Mutating a nanobody against a YokE-like PH domain

The starting design is a 123-residue nanobody that lays its CDR3 loop along a strand of its target, a YokE-like PH domain-containing protein from Bacillaceae. All structures and changes in binding described here are computed, not measured.

Target sequence: MNRKITLQQDENVLSSLTGLFESFDGMQNVYFGDLFLTNKRIFVVSNKLINVKVSLWFEGEKVGNVGHSKLIVGEHRITVRWTYKGNLHHFMKTFQQLNVNA

Starting nanobody: EVQLLESGGGEVQPGGSLRLSCAASGFTLSSSFMSWYRQAPGKQREWVSTIGRSGSPYYAESVKGRFTISRDNAKNTLYLQMSSLRAEDTAVYYCAKLPSSIIIENGSGGAYWGQGTLVTVKP

Predicted starting complex, target first:
Amino acid sequence: MNRKITLQQDENVLSSLTGLFESFDGMQNVYFGDLFLTNKRIFVVSNKLINVKVSLWFEGEKVGNVGHSKLIVGEHRITVRWTYKGNLHHFMKTFQQLNVNA
Amino acid sequence: EVQLLESGGGEVQPGGSLRLSCAASGFTLSSSFMSWYRQAPGKQREWVSTIGRSGSPYYAESVKGRFTISRDNAKNTLYLQMSSLRAEDTAVYYCAKLPSSIIIENGSGGAYWGQGTLVTVKP
């Protein structure tokens, strides 16, 4: 019953990964935990010392990807450094499909 | 010259309702992600709700179904309608202008903040 993500109205999880993510939003942050791709956002949950929860909503942002491991939401960049669980190819392909439809 | 002024806080019984307001100046409210955060004594500031540029609302699990975020673009004012209030909702509530679509749920970052308005739910 411990949901890691609170879904909003009409929001569905499309893919997820567990691993090490590098996030850059003017300050470089490294997260170990889960990365959720929904139809509305990228959601990062840290599983280490502090339960850090960060949402990158797609609304009104330019969305895209660079190569097979970097996602862009507006001015924010996430690089998937390591994947311990989940399918990175499927995650990135699904994200790319959202970018085309956006 | 961004300014945010919260109001509408007060004392209320459990199960009661309050409506918070945040008057914004120095920017167009609908051009930003706007949020409510709260901070109880001795605790970190925590995310409550956000309204996106298009008006889409987002809620923390603890308030989903009880609180409603909205705005009046003509008045450049953000609102938080709170209902079914509980003792754990007691906090200073802050209006925030976010620099981007990034919401940090357990902390604060990079925002313009108001002075806050106190909500007290009596035991």
């Amino acid at each position: 019953m411990n949901r890691k993500i609170t879904l909003q109205q009409d929001e569905n999880v499309l893919s997820s990964l567990t691993g090490l993510f590098e996030s850059f939003d003017g300050m470089q942050n490294v997260y170990f935990g889960d990365l959720f791709l929904t139809n509305k956002r990228i959601f990062v949950v840290s599983n280490k010392l502090i339960n850090v929860k960060v949402s990158l909503w797609f609304e009104g942002e330019k969305v895209g990807n660079v190569g097979h491991s970097k996602l862009i939401v507006g001015e924010h960049r996430i690089t998937v450094r390591w994947t311990y669980k989940g399918n990175l190819h499927h995650f990135m392909k699904t994200f790319q499909q959202l970018n085309v439809n956006a | 010259e961004v300014q945010l002024l919260e109001s509408g806080g007060g004392e209320v019984q459990p199960g009661g309702s309050l409506r918070l307001s945040c008057a914004a100046s120095g920017f167009t409210l609908s051009s930003s992600f706007m949020s409510w955060y709260r901070q109880a004594p001795g605790k970190q500031r925590e995310w409550v709700s956000t309204i996106g540029r298009s008006g889409s609302p987002y809620y923390a699990e603890s308030v989903k179904g009880r609180f409603t975020i909205s705005r009046d673009n003509a008045k450049n004012t953000l609102y938080l309608q709170m209902s079914s209030l509980r003792a754990e909702d007691t906090a200073v509530y802050y209006c925030a202008k976010l620099p981007s679509s990034i919401i940090i749920e357990n902390g604060s970052g990079g925002a313009y903040w108001g002075q806050g308005t106190l909500v007290t739910v009596k035991p």

Numbering runs sequentially along each chain, without an antibody scheme. In CDR3, S101, I103 and E105 pair backbone to backbone with target W57, S55 and K53. In CDR2, R53, S54 and Y58 hydrogen bond to target E59, while F33 of CDR1 rests against target W57 and E59. The binder's Y59, E61 and K64 reach the target loop from T6 to Q8. Each round makes one mutation in the working design, the best so far.

Round 1. Is the I102V variant predicted to be a stronger binder?

Prediction: No, it binds about as well. Valine is one carbon smaller than isoleucine but still meets target L56 and H76, so that carbon seems dispensable. A tie leaves the working design unchanged.

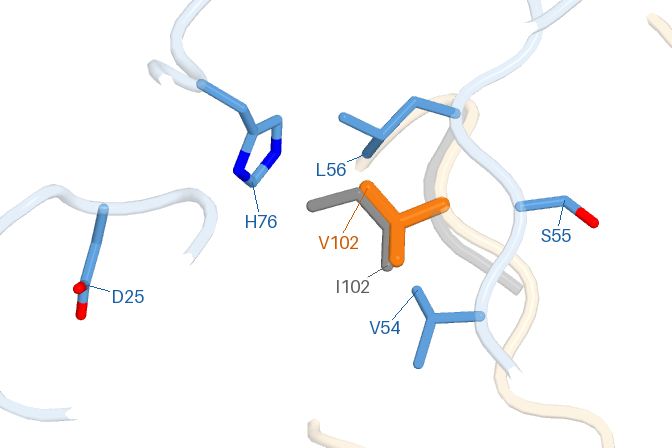
I102V near target V54, L56 and H76, with the old side chain gray, the new one orange and target residues blue. In every panel, a dashed line is a polar contact in that particular model; some don't hold up in repeat predictions, and the text doesn't count them.

Round 2. Is it true that N106Y is expected to bind more poorly than the working design?

Prediction: Yes, it binds more poorly. Asparagine hydrogen bonds to the backbone of target N51 and K53 and touches V52. Tyrosine cannot be placed reliably, so the loss of those bonds is only a plausible explanation.

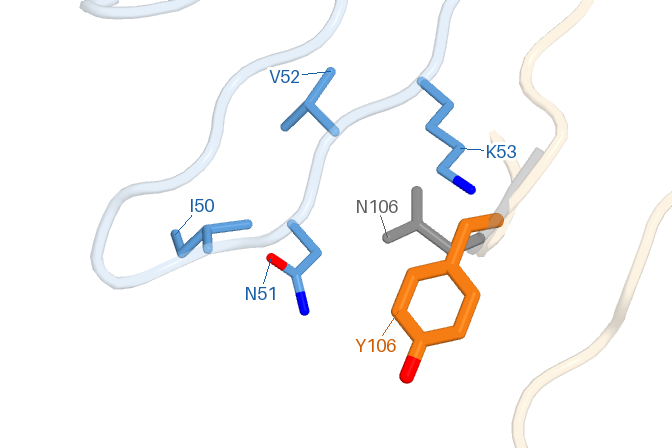
N106Y near target N51, V52 and K53.

Round 3. Is Y58F modelled as worse at binding the target?

Prediction: No, it is equivalent. Removing the hydroxyl costs a hydrogen bond to target E59, but the ring still lies against Q8 and W57. The ring appears to matter more, perhaps because E59 has other partners.

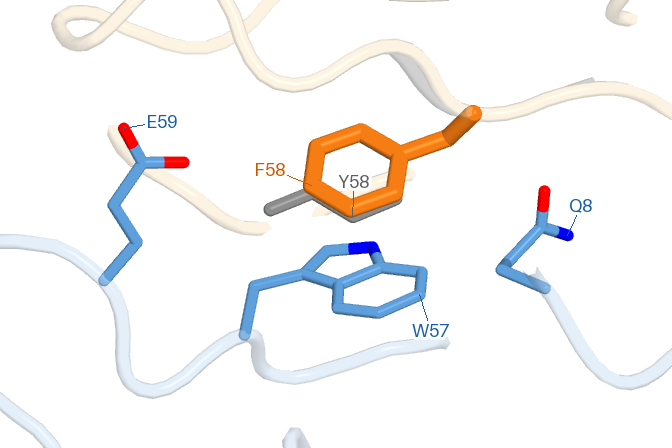
Y58F with target Q8, W57 and E59.

Round 4. After Y59S, does predicted binding go down?

Prediction: No, it stays level. This CDR2 residue bonds to target Q8 through its backbone, which serine can do just as tyrosine does.

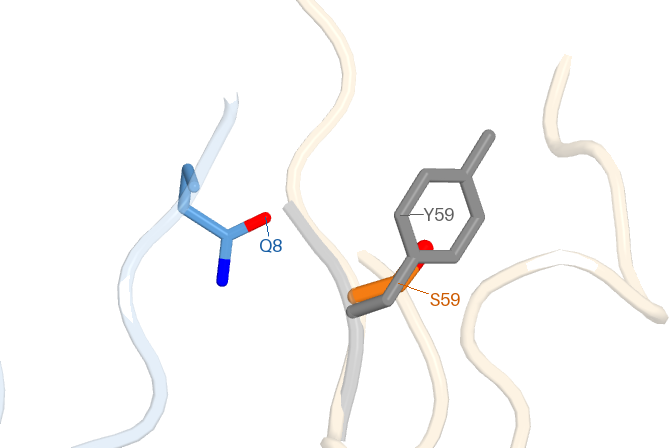
Y59S beside target Q8.

Round 5. Is S56R expected to make a stronger binder?

Prediction: No, a weaker one. This CDR2 serine only grazes target E59. Arginine could in principle pair with that acid, but its modelled position is uncertain, and the contacts leave the loss unexplained.

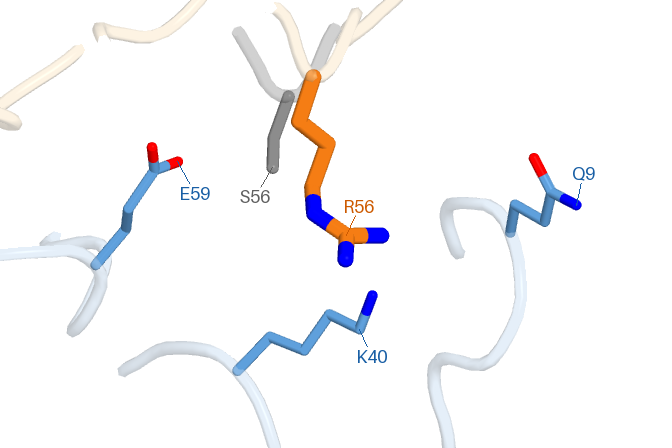
S56R with target Q9, K40 and E59.

Round 6. Should we expect I104P to bind more poorly?

Prediction: No, binding is comparable. Both residues make only glancing contact with target K53 and V54. CDR3 seems to tolerate proline's constrained backbone here, although binder N106 loses its bond to target N51.

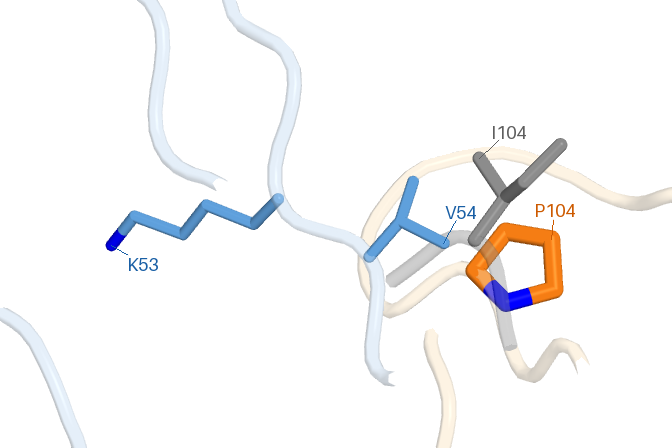
I104P beside target K53 and V54.

Round 7. Is I102R predicted to bind worse than the working design?

Prediction: No, it binds better. Arginine keeps isoleucine's contacts with target L56 and H76, adds V54, and forms a salt bridge with D25. Its long stem probably stands in for the hydrophobic side chain while its charged tip reaches an acid, something valine could not offer. I102R joins the working design.

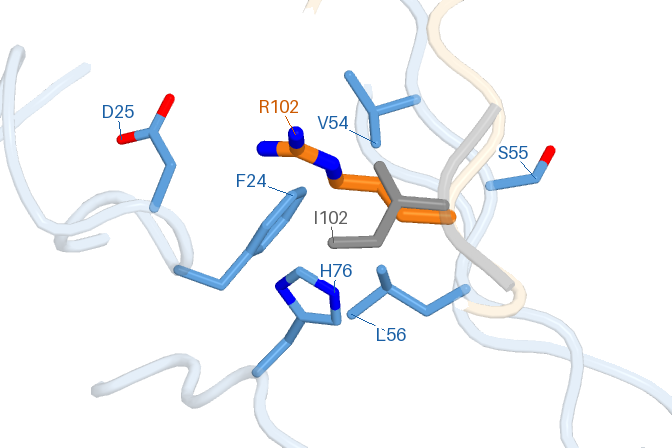
I102R among target D25, V54, L56 and H76.

Round 8. Does computed binding fall after P99K?

Prediction: No, it rises sharply. Neither proline nor lysine makes a lasting target contact at this CDR3 position, so contacts do not explain the gain. Removing proline might let the loop settle differently, or the added charge might help. P99K is carried forward.

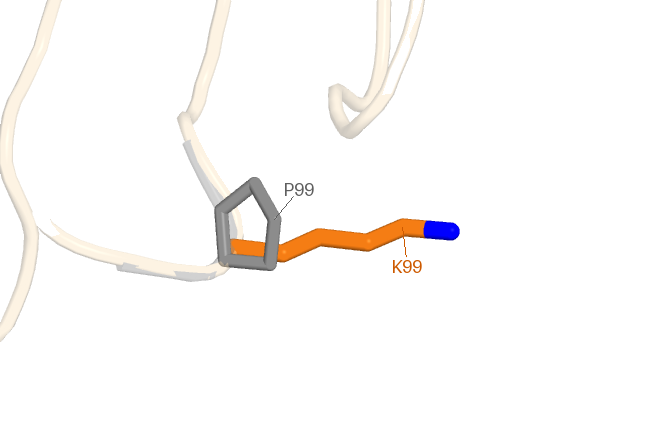
P99K, with no target residue close enough to draw.

Round 9. Is the I103V variant modelled as a stronger binder?

Prediction: Yes, stronger. Valine preserves the backbone pairing with target S55 and the contact with W57, while binder S101 loses a hydrogen bond to target E61. The smaller, strand-friendly side chain may fit more comfortably, though no new contact shows why. I103V is kept.

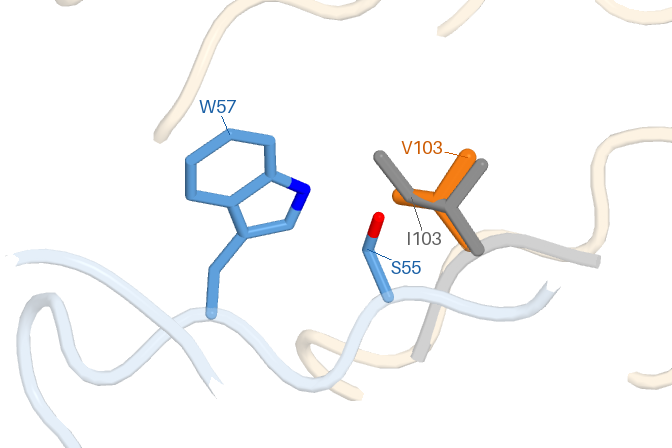
I103V beside target S55 and W57.

Round 10. Is it true that G52R weakens predicted binding?

Prediction: Yes, greatly. This CDR2 glycine just brushes target E59. Arginine leans on target W57 instead, and some contacts appear elsewhere, but binder F33 and Y58 lose their hold on target E59, and binder Y59 its bond to Q8. The added bulk probably displaces its neighbours.

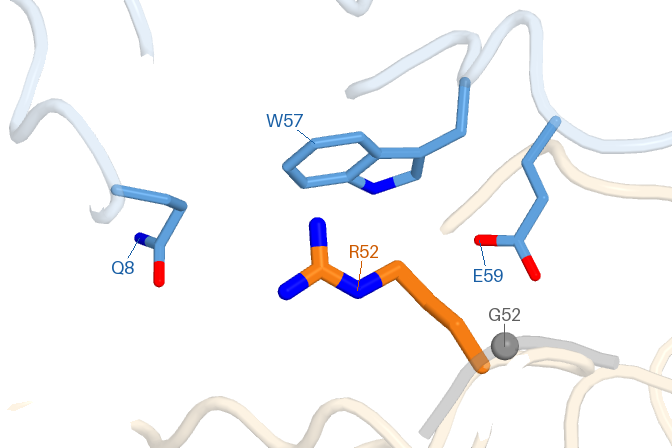
G52R with target Q8, W57 and E59.

Round 11. Is G52Y expected to be worse at binding than the working design?

Prediction: Yes, far worse. Unlike glycine, tyrosine hydrogen bonds to target W57 and presses against both W57 and E59. Binder S101 and E105 gain bonds too. Yet binder F33 loses both W57 and E59, and R53 loses its backbone bond to E59. The new contacts apparently cannot replace those crowded out.

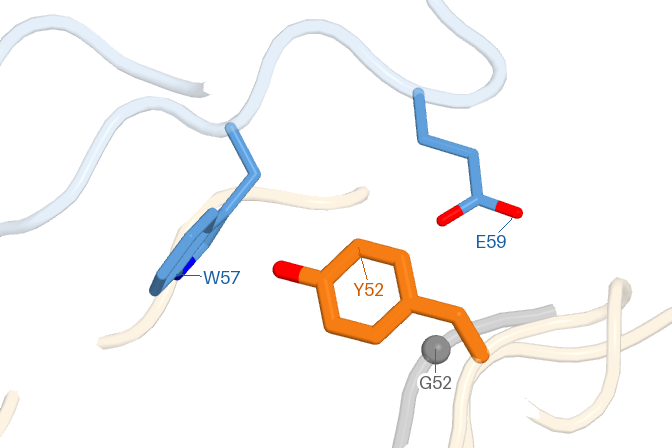
G52Y beside target W57 and E59.

Round 12. After R53Y, does modelled binding drop?

Prediction: No, it holds level. The backbone bond to target E59 survives. Tyrosine trades arginine's salt bridge with target E61 for a hydrogen bond and settles against E59 and G60, while binder S101 also bonds to target E61. The exchange seems even, and R53 stays.

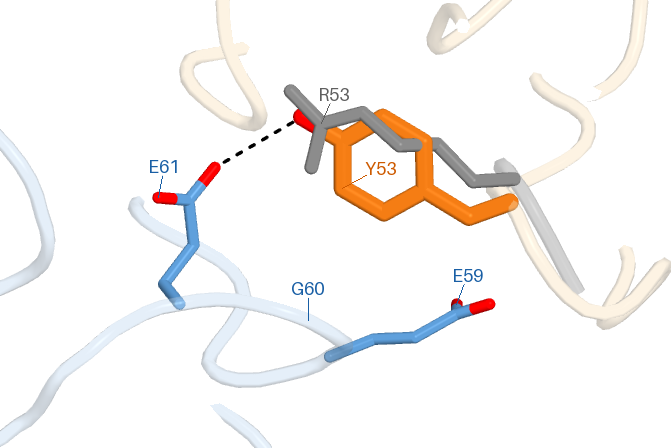
R53Y with target E59, G60 and E61.

Round 13. Is G52A predicted to bind more strongly?

Prediction: No, about as well. Like glycine, alanine scarcely meets target E59, and binder S101 regains its bond to target E61. Taken with arginine and tyrosine, this suggests room for a methyl group but not a large side chain.

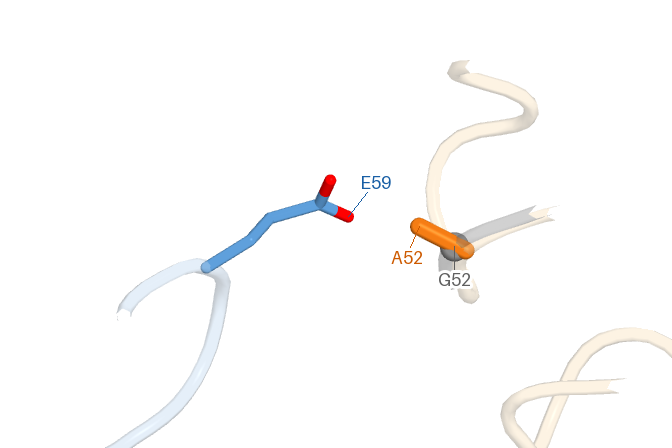
G52A beside target E59.

Round 14. Should we expect poorer binding from S100R?

Prediction: Yes, much poorer. In the working design, this CDR3 serine touches and hydrogen bonds to target H76. Arginine gives up that bond for a salt bridge with target E75 and a bond to the D25 backbone. Meanwhile binder S101 loses its backbone pairing and packing with target W57, and binder I104 leaves V54. Disturbing the paired strand likely outweighs the gains, including those at binder N106.

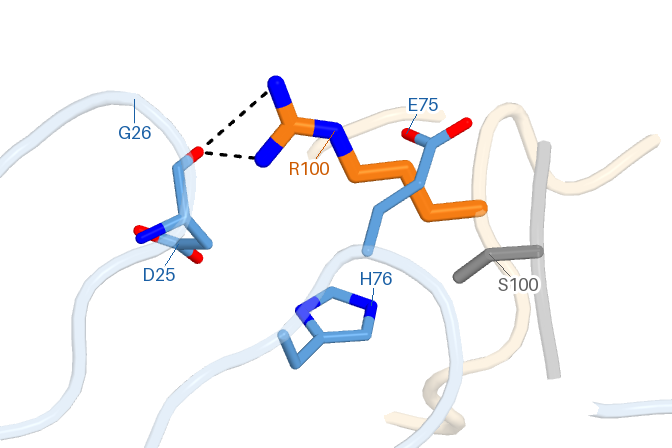
S100R with target D25, E75 and H76.

Round 15. Is E105V computed to be a worse binder?

Prediction: Yes, it is worse. Valine keeps the backbone pairing and contact with target K53 but no longer reaches F43, and binder I104 loses target V54. Binder N106 gains contacts, apparently without compensating. Glutamate's length may be what counts, though this mutation changes charge as well.

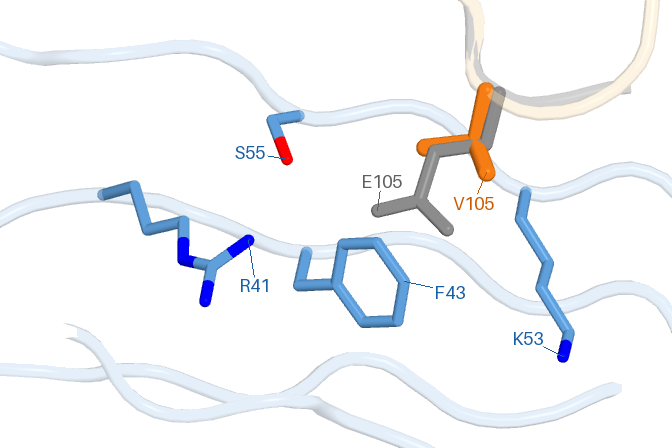
E105V with target R41, F43, K53 and S55.

Round 16. Does predicted binding decline with S54R?

Prediction: No, it stays level. Arginine retains the backbone bond and contact with target E59 but loses serine's side-chain bond. Binder G55 and S56 pick up bonds to E59, which may compensate, while binder E61 loses its bond to target T6.

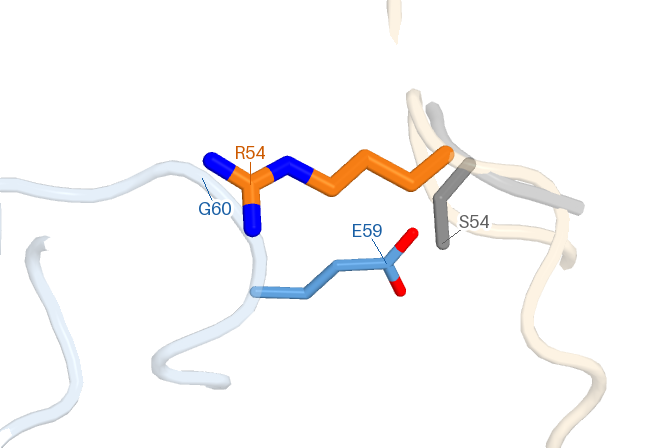
S54R beside target E59 and G60.

Round 17. Is Y59Q expected to be a stronger binder?

Prediction: No, it binds about equally. Glutamine makes the same backbone bond to target Q8 as tyrosine and serine, again suggesting that this side chain matters little. Binder N106 gains contacts with target V52 and K53, to no clear benefit.

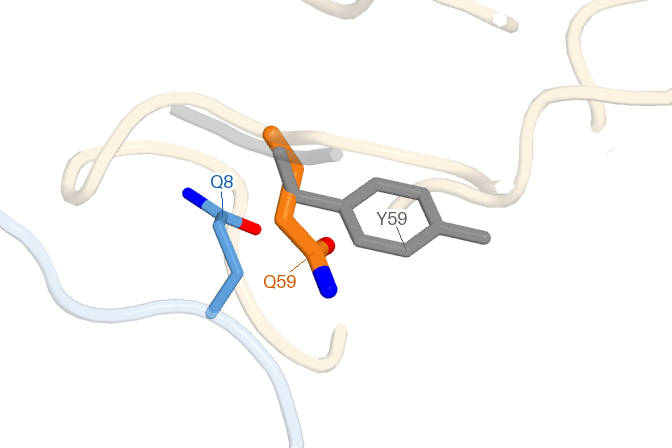
Y59Q beside target Q8.

The best design overall carries I102R, P99K and I103V. It is predicted to bind far better than the start, and its interface is modelled with confidence.

Final sequence: EVQLLESGGGEVQPGGSLRLSCAASGFTLSSSFMSWYRQAPGKQREWVSTIGRSGSPYYAESVKGRFTISRDNAKNTLYLQMSSLRAEDTAVYYCAKLKSSRVIENGSGGAYWGQGTLVTVKP

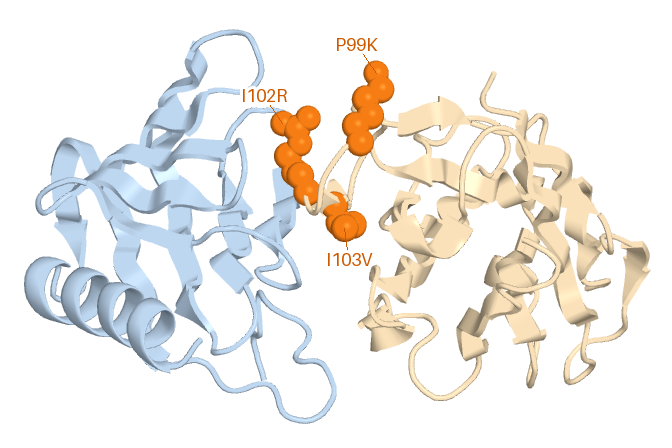
The final complex, with the target pale blue, the binder pale orange and the mutated side chains as orange spheres.

For this target, the predictions favor a CDR3 that keeps binder positions 101, 103 and 105 paired with the target strand from K53 to W57. Valine is preferred to isoleucine at 103, and glutamate, which reaches target F43, to valine at 105. Position 102 does best with arginine, though its salt bridge to target D25 is absent from the final model and may not be the reason. Lysine is strongly preferred to proline at 99, without any steady target contact.

The predictions also favor leaving binder F33, R53, S54 and Y58 gathered around target W57 and E59, with glycine or alanine at binder position 52. Either tested aromatic ring serves at 58, and positions 53, 54 and 59, which bond through their backbones, accept the substitutions tried. The changes to avoid in the binder are bulk at 52, arginine at 56 or 100, and tyrosine at 106. A new salt bridge or hydrogen bond appears to be a poor trade when it disturbs the strand pairing or the cluster around target E59.